Student: An arginine near the end of the target, citrate lyase subunit beta-like protein from Cupriavidus basilensis, meets a loop, a strand and the tail of this 80-residue minibinder.

The target is: MAAAAIARSYLFVPANRPERFAKANASGAHAVILDLEDAVSDKDKCRARGLLEAYLANGGSGMVRINATQTEWFEGDVRLGREQGVTGIVLPKAESAADVALVARHLRARR

The starting binder is: GSEEFIKKFWKKLEPSLKEAKGSYVIIEKYEDGDTLMVIFPPKTKEQRDRLVKEFEDEDIEIIVEGNKVYIIVDLPEEDD

Predicted complex (target, then binder):
Amino acid sequence: MAAAAIARSYLFVPANRPERFAKANASGAHAVILDLEDAVSDKDKCRARGLLEAYLANGGSGMVRINATQTEWFEGDVRLGREQGVTGIVLPKAESAADVALVARHLRARR
Amino acid sequence: GSEEFIKKFWKKLEPSLKEAKGSYVIIEKYEDGDTLMVIFPPKTKEQRDRLVKEFEDEDIEIIVEGNKVYIIVDLPEEDD
């Protein structure tokens, strides 16, 4: 059998459903994306970030989809990139190189 | 450093980003450096083929999977 093509698969999990994180991480996907954006209603985004912060503080890991730079949640969301367990950030609707560079800076700023 | 690299790369991306709604930017951390990935969801085969041709470069990895085009580059190390 020829070697299987390695596809980059991303499994999105709403960040307000932390009971799902372990199963998602065991799924075999390239990466699990813990989602603060479309999967979480506006009213629940701050609470979801709190749940995600607790998960990361207890040794959890994953990629995070944060809210867009134009939103009120961006500042709190992007600081998550400083957490040891965050392996990457998905930024929707990026408008500028400065937006992307800011995300990169947070990911490189160790706690 | 990576900020200067991102500024230059973004200029190359901008025309395609304006044309293709729903694109994502992903930065992933790896042990040997970070990557920047842009995922385009072209709506037609013609748009897909243009993206592939536009970003054809020895330093850019292109993956086409389903109706998505992944444009991937390594970010340089930060200067201290």
């Amino acid at each position: 059998m020829a070697a299987a093509a390695i596809a980059r698969s991303y499994l999105f999990v709403p960040a307000n459903r932390p009971e799902r994180f372990a199963k998602a991480n065991a799924s075999g996907a390239h990466a699990v994306i813990l989602d603060l954006e479309d999967a979480v209603s506006d009213k629940d985004k701050c609470r979801a970030r709190g749940l995600l912060e607790a998960y990361l503080a207890n040794g959890g890991s994953g990629m995070v989809r944060i809210n867009a730079t134009q939103t009120e949640w961006f500042e709190g969301d992007v600081r998550l990139g400083r957490e040891q367990g965050v392996t990457g950030i998905v930024l929707p609707k990026a408008e500028s190189a400065a937006d992307v560079a800011l995300v990169a800076r947070h990911l490189r700023a160790r706690r | 450093g990576s900020e200067e690299f991102i500024k230059k790369f973004w200029k190359k991306l901008e025309p395609s980003l304006k044309e293709a709604k729903g694109s994502y930017v992903i930065i992933e951390k790896y042990e040997d450096g970070d990557t920047l990935m842009v995922i385009f969801p072209p709506k037609t085969k013609e748009q897909r083929d243009r993206l592939v041709k536009e970003f054809e470069d020895e330093d850019i990895e292109i993956i086409v999977e389903g109706n998505k085009v992944y444009i991937i580059v390594d970010l340089p190390e930060e200067d201290d």

How do they fit together?

Tutor: All structures and binding changes here are computed, not measured. That arginine is target Arg108. Nearby, the binder's first strand pairs with the backbone of target Thr87, Ile89 and Leu91, while its first helix covers target Ala97, Val100 and Ala101. Each candidate is compared with the parent sequence, the best design so far.

Student: Tighter or looser binding after Ser2Asp?

Tutor: Looser, by prediction. Near the binder's N-terminus, a hydrogen bond to target Arg108 becomes a salt bridge. That looks favorable, so the contacts don't explain the loss.

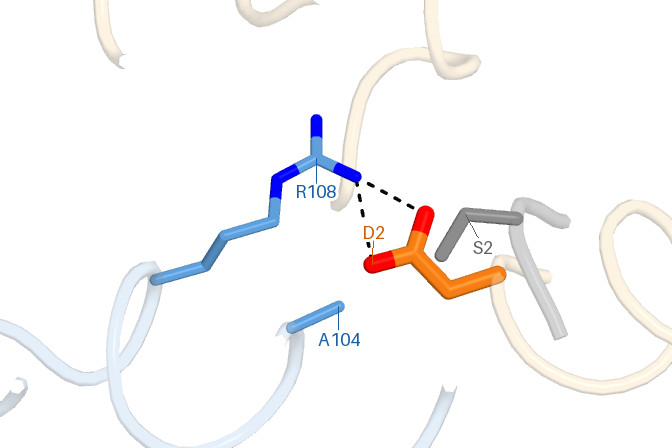
Ser2Asp beside target Ala104 and Arg108, with the old side chain gray, the new one orange and target residues blue. Dashes in these pictures mark polar contacts in a single prediction; the description keeps to bonds found in a majority of the models.

Student: Does Val25Ala strengthen, weaken or preserve binding?

Tutor: Preserves it, by this estimate. This first-strand residue stops touching target Val100 but keeps its backbone bond to target Leu91. New backbone bonds from binder Ser23 to target Lys93 and Ala94 may compensate. The parent sequence stays.

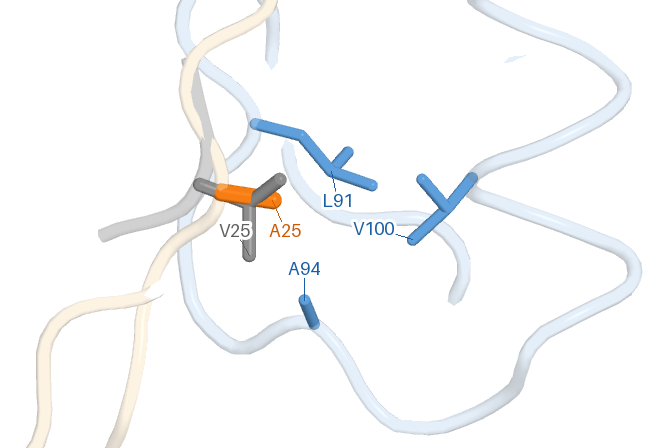
Val25Ala with target Leu91, Ala94 and Val100.

Student: Does Tyr24Lys/Glu28Asp/Ile63Ala/Glu78Arg hold onto the target as well as before?

Tutor: No, it is predicted to hold on less well. The shorter Asp28 loses glutamate's salt bridge to target Arg8 and hydrogen bonds to target Tyr10 and His30. Binder Lys24 and Arg78 put positive charges beside target Arg65 and Arg108, replacing attractive contacts. Any of these could contribute.

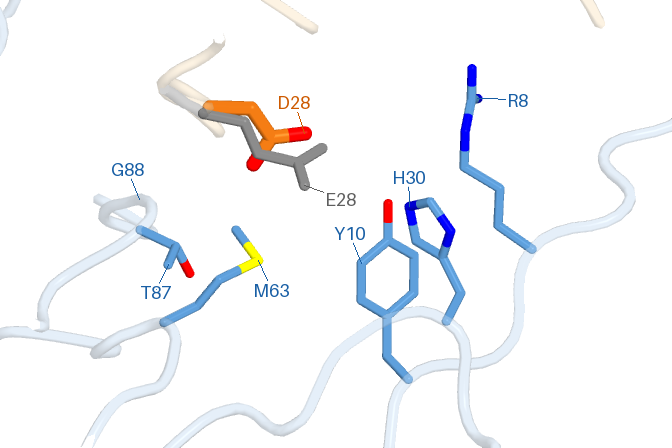
Glu28Asp with target Arg8, Tyr10, His30 and Met63.

Student: How does Ser2Arg/Ile6Met/Tyr24Phe/Leu36Glu alter recognition?

Tutor: Predicted recognition worsens greatly, and the binder shifts. Its positions 2 and 6 disengage, and Phe24 lacks the hydroxyl for bonding to target Arg65. Binder Glu36 gains a salt bridge to target Arg8, apparently too little compensation.

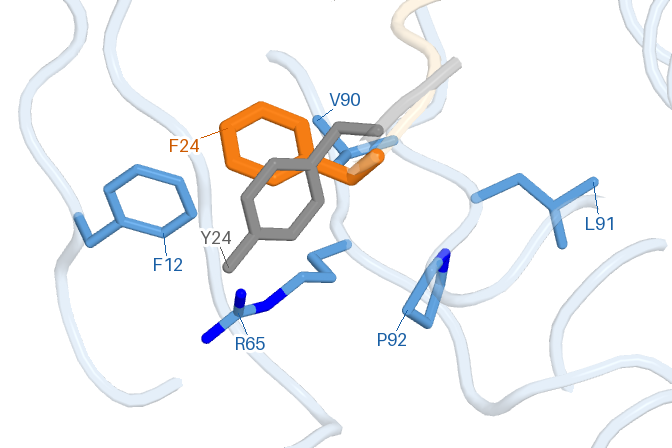
Tyr24Phe with target Arg65, Val90 and Pro92.

Student: Glu78Ile: good idea or bad idea for binding?

Tutor: Neither, really; modelled binding holds steady. The tail loses a salt bridge to target Arg108 but still rests against it, suggesting that this charge is dispensable. The mutation isn't kept.

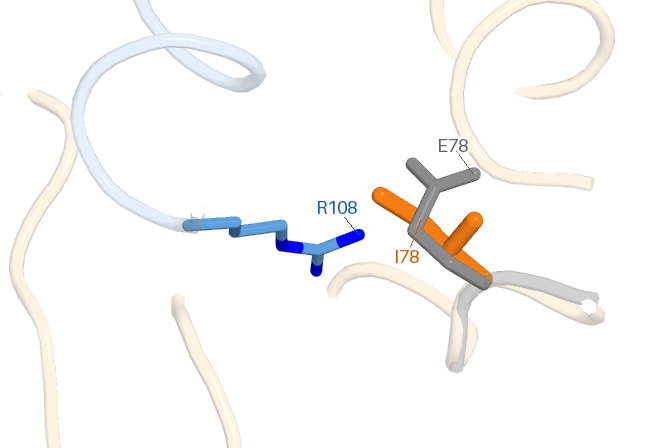
Glu78Ile beside target Arg108.

Student: Tighter or looser after Asp80Asn?

Tutor: Neither, by prediction. The binder's last residue makes no lasting target contact, charged or neutral, and the parent sequence stands.

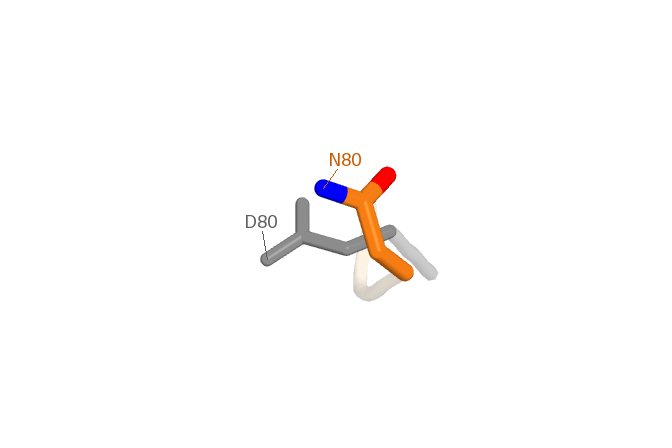
Asp80Asn, with no target residue close enough to draw.

Student: Does Trp10Pro/Ile27Trp/Leu75Glu/Pro76Asp hold on as well as the parent sequence?

Tutor: No, predicted binding is far weaker, with no reliable placement of the binder. Proline may disrupt the helix where binder Trp10 covers target Ala94 through Ala97 and Val100. Tryptophan may also overfill the space binder Ile27 occupies against target Val103, Ala104 and Leu107. Neither effect is isolated.

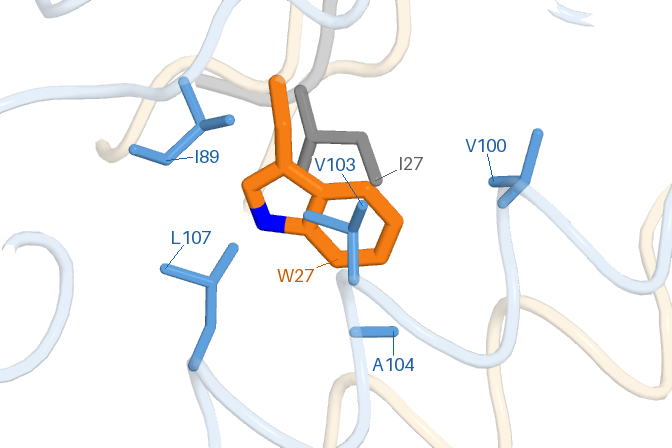
Ile27Trp with target Ile89, Val103, Ala104 and Leu107.

Student: How does Ile26Val alter recognition?

Tutor: Recognition improves in the model, and this becomes the parent sequence. Both side chains sit on the first strand against target Val90. The smaller valine may fit more comfortably, though the contacts show no clear cause.

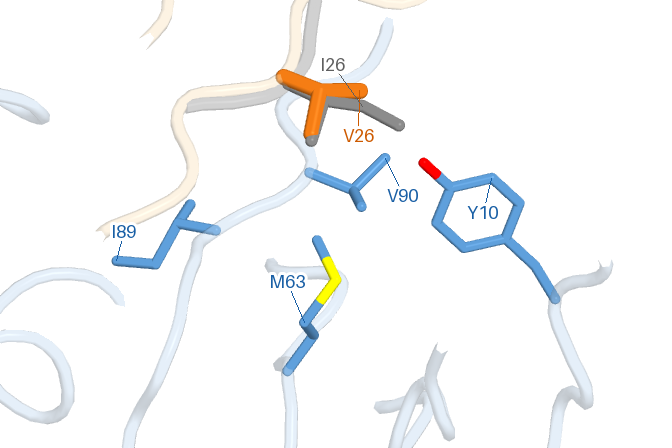
Ile26Val with target Tyr10, Met63, Ile89 and Val90.

Student: Is Ile6Leu/Lys7Glu/Trp10Tyr/Tyr24Ser a good or bad idea for binding?

Tutor: Bad; expected binding drops. Binder helix positions 6 and 7 leave target Ala97, and the tyrosine at 10 gives up target Ala94 through Ser96 while reaching Ala101. Binder Ser24 loses the bond to target Arg65. Thinner packing plausibly contributes.

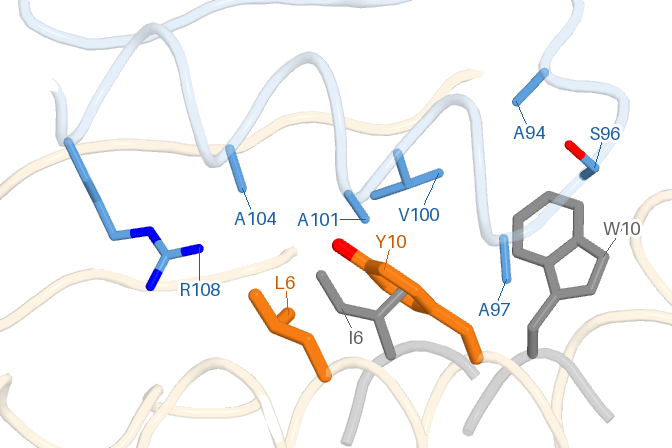
Trp10Tyr and Ile6Leu with target Ala97, Val100, Ala101 and Ala104.

Student: Tighter or looser after Glu3Asp/Asp34Glu/Glu65Gln/Pro76Ser?

Tutor: Much looser, by prediction. Binder positions 3 and 34 still form salt bridges, but Ser76 loses proline's backbone bond to target Arg108, and binder Glu78 lets go too. Position 65 loosens from target Ala7. Perhaps proline's rigidity positions the tail, though its share is uncertain.

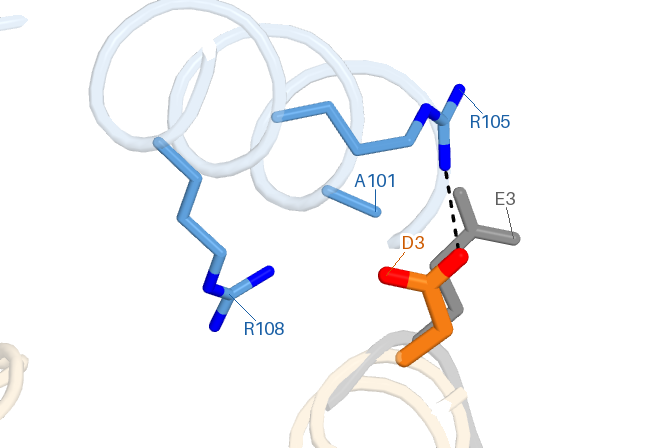
Glu3Asp with target Ala101, Arg105 and Arg108.

Student: What is your best estimate for Ser2Ala/Glu28Asp/Ile63Ala/Glu65Arg?

Tutor: It weakens predicted binding. Binder Asp28 again loses the polar links to target Arg8, Tyr10 and His30, and binder Ala2 loses the bond to target Arg108. The new arginine reaches the backbone of target Arg8, seemingly without repaying those losses.

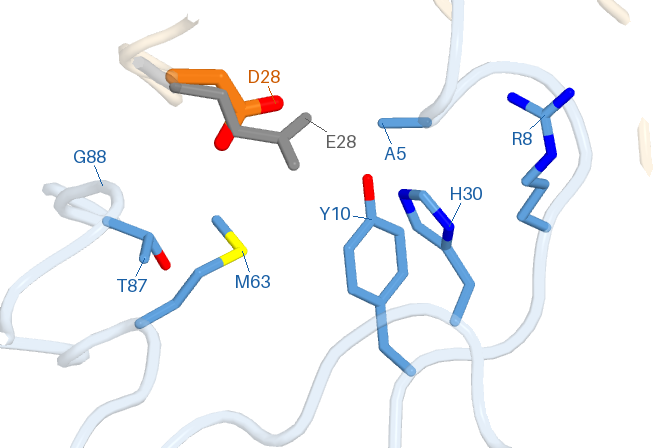
Glu28Asp among target Arg8, Tyr10, His30 and Met63.

Student: Does Ile27Lys/Glu28Val/Lys29Arg/Glu65Asp still hold on as well?

Tutor: No, far less well in the model, which cannot settle on a bound arrangement. Lysine brings charge where binder Ile27 meets a hydrophobic patch, and valine cannot reproduce binder Glu28's polar bonds. Both are plausible causes.

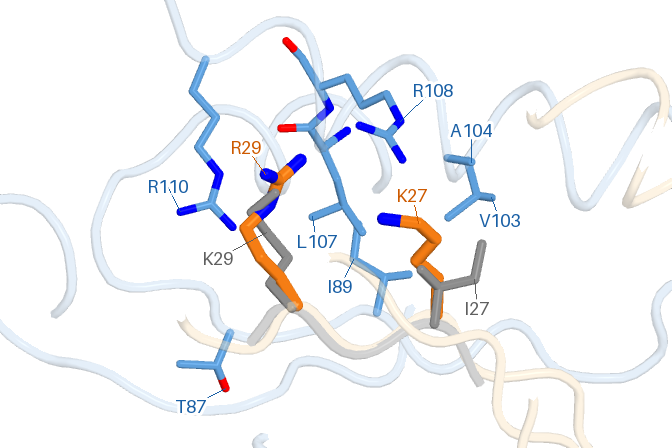
Ile27Lys and Lys29Arg with target Thr87, Ile89, Leu107 and Arg110.

Student: How does Asp80Asn alter recognition in this parent sequence?

Tutor: Computed recognition is unchanged. The terminal residue still has no stable partner. Binder Tyr30 gains a hydrogen bond to target Arg8, but the candidate isn't carried forward.

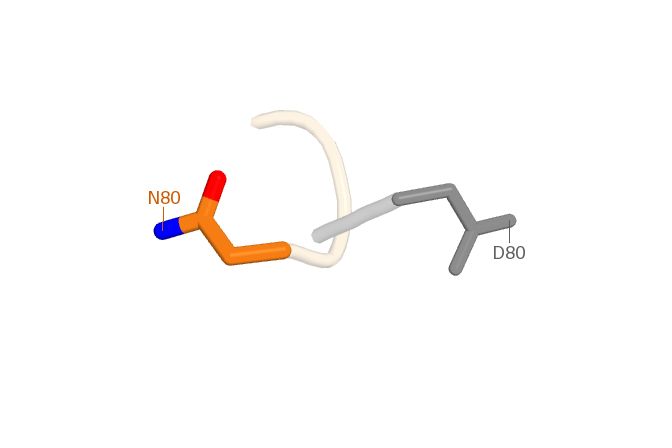
Asp80Asn, with no target residue within drawing range.

Student: And Val25Ala now: good idea or bad?

Tutor: Neither; predicted binding holds steady, and valine stays. Alanine again gives up target Val100 while keeping the bond to target Leu91, and binder Ser23 again engages target Lys93 and Ala94. The backbone seems to matter more here than valine's packing.

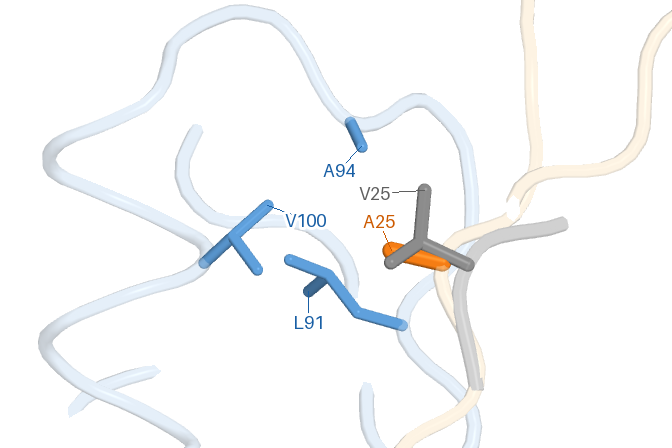
Val25Ala beside target Leu91, Ala94 and Val100.

Student: Tighter or looser after Val26Phe?

Tutor: Looser, by prediction. The ring keeps target Val90 and adds target Tyr10 and Ile33, yet extra contact needn't mean better fit. With valine ahead of both isoleucine and phenylalanine, space here is probably limited.

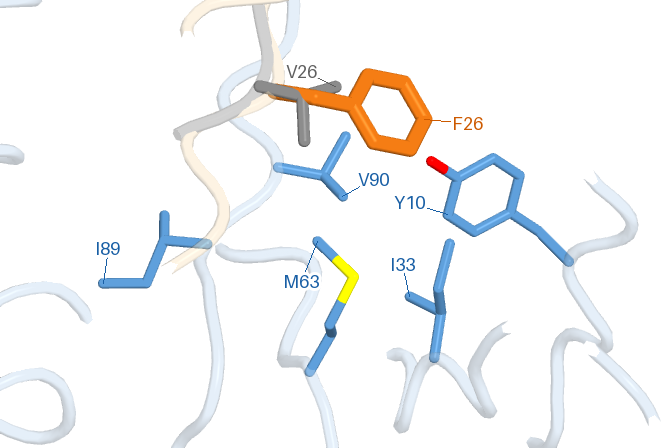
Val26Phe with target Tyr10, Ile33 and Val90.

Student: Does Glu3Asp alone strengthen, weaken or preserve binding?

Tutor: Preserves it, by this estimate. The shorter helix residue leaves target Ala101, keeps its salt bridge to target Arg105 and adds one to Arg108, while binder Ser2 and Pro76 lose their bonds to Arg108. These changes may cancel, and the parent sequence stays.

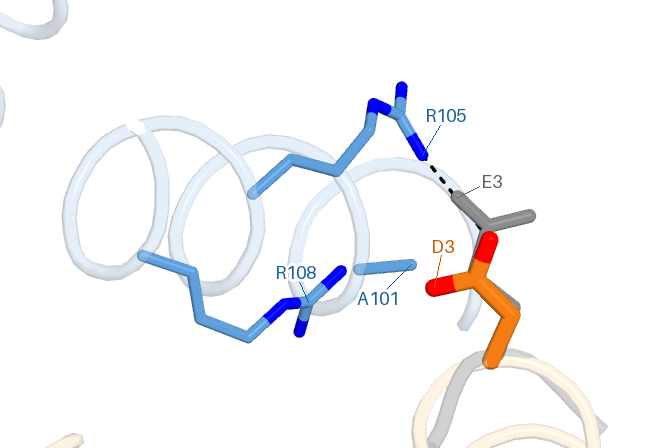
Glu3Asp beside target Ala101, Arg105 and Arg108.

Student: Does Lys7Arg/Val25Lys/Glu28Met/Ile63Val hold on as well as before?

Tutor: No, its predicted grip weakens. The binder's strand slips by a residue: Val26 now pairs with target Leu91, and Met28 with target Ile89, its side chain facing the hydrophobic patch. Binder Lys25 has no stable partner, and the original polar contacts of positions 24 and 28 vanish, which may explain the cost.

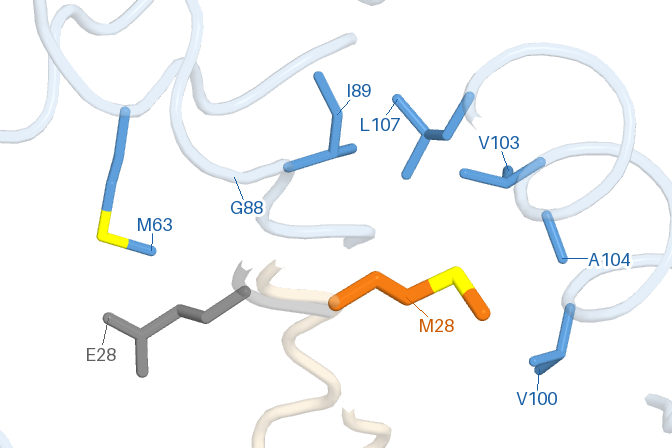
Glu28Met with target Ile89, Val100, Val103, Ala104 and Leu107.

Student: How does Trp10Leu/Ser23Val/Glu65Lys/Glu78Ile alter recognition?

Tutor: Predicted recognition improves, making this the parent sequence. The binder shifts, and its smaller Leu10 keeps target Ala97 and Val100, while binder Glu14 and Leu17 reach target Ser96. In the loop, binder Val23 gains backbone bonds to target Lys93 and Ala94, extending the strand pairing. Binder Lys65 only grazes the target, and Ile78 rests on target Arg108 without a salt bridge. The helix and loop contacts may outweigh the losses, including binder Glu3's bridge to target Arg105, but no single mutation can take the credit.

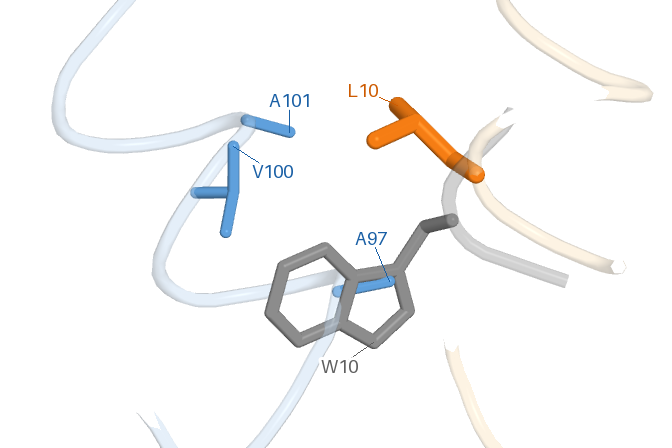
Trp10Leu with target Ala97, Val100 and Ala101, the old binder laid onto the new pose.

Student: Which design comes out best overall?

Tutor: The one carrying Trp10Leu/Ser23Val/Ile26Val/Glu65Lys/Glu78Ile. It is predicted to bind far better than the start, with a confidently modelled interface.

Its sequence is: GSEEFIKKFLKKLEPSLKEAKGVYVVIEKYEDGDTLMVIFPPKTKEQRDRLVKEFEDEDIEIIVKGNKVYIIVDLPEIDD

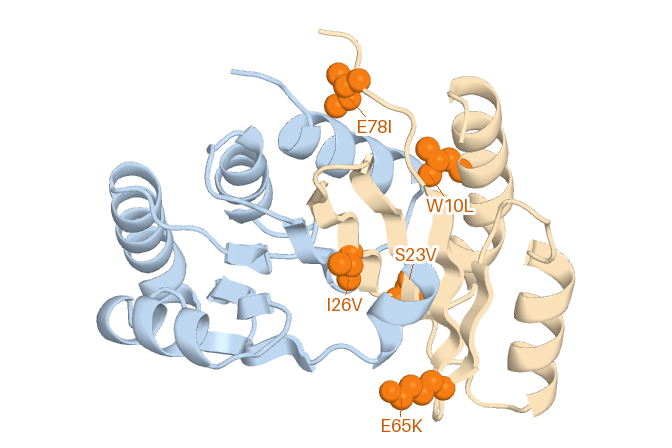
The final complex, with the target pale blue, the binder pale orange and side chains that differ from the start as orange spheres.

Student: So what does this target want from a binder?

Tutor: The predictions favor backbone pairing from binder positions 23 to 29 along target Thr87 to Ala94. On that stretch, they favor tyrosine at 24 for target Arg65, compact valine at 26 for target Val90, hydrophobic isoleucine at 27 for target Val103, Ala104 and Leu107, and glutamate at 28, long enough to reach target Tyr10 and His30. Of these, only position 26 is varied alone, so the others are less certain.

Around the strand, the favored design has a hydrophobic residue at 10 over target Ala97 and Val100, with binder Asp34 and Pro76 holding target Arg108. Binder positions 3, 25, 78 and 80 tolerate the single mutations tried. The predictions argue against bulk at 26 and aspartate at 2 and, more tentatively, against proline in the helix, lysine at 24, charge or bulk at 27, and a shorter or nonpolar residue at 28.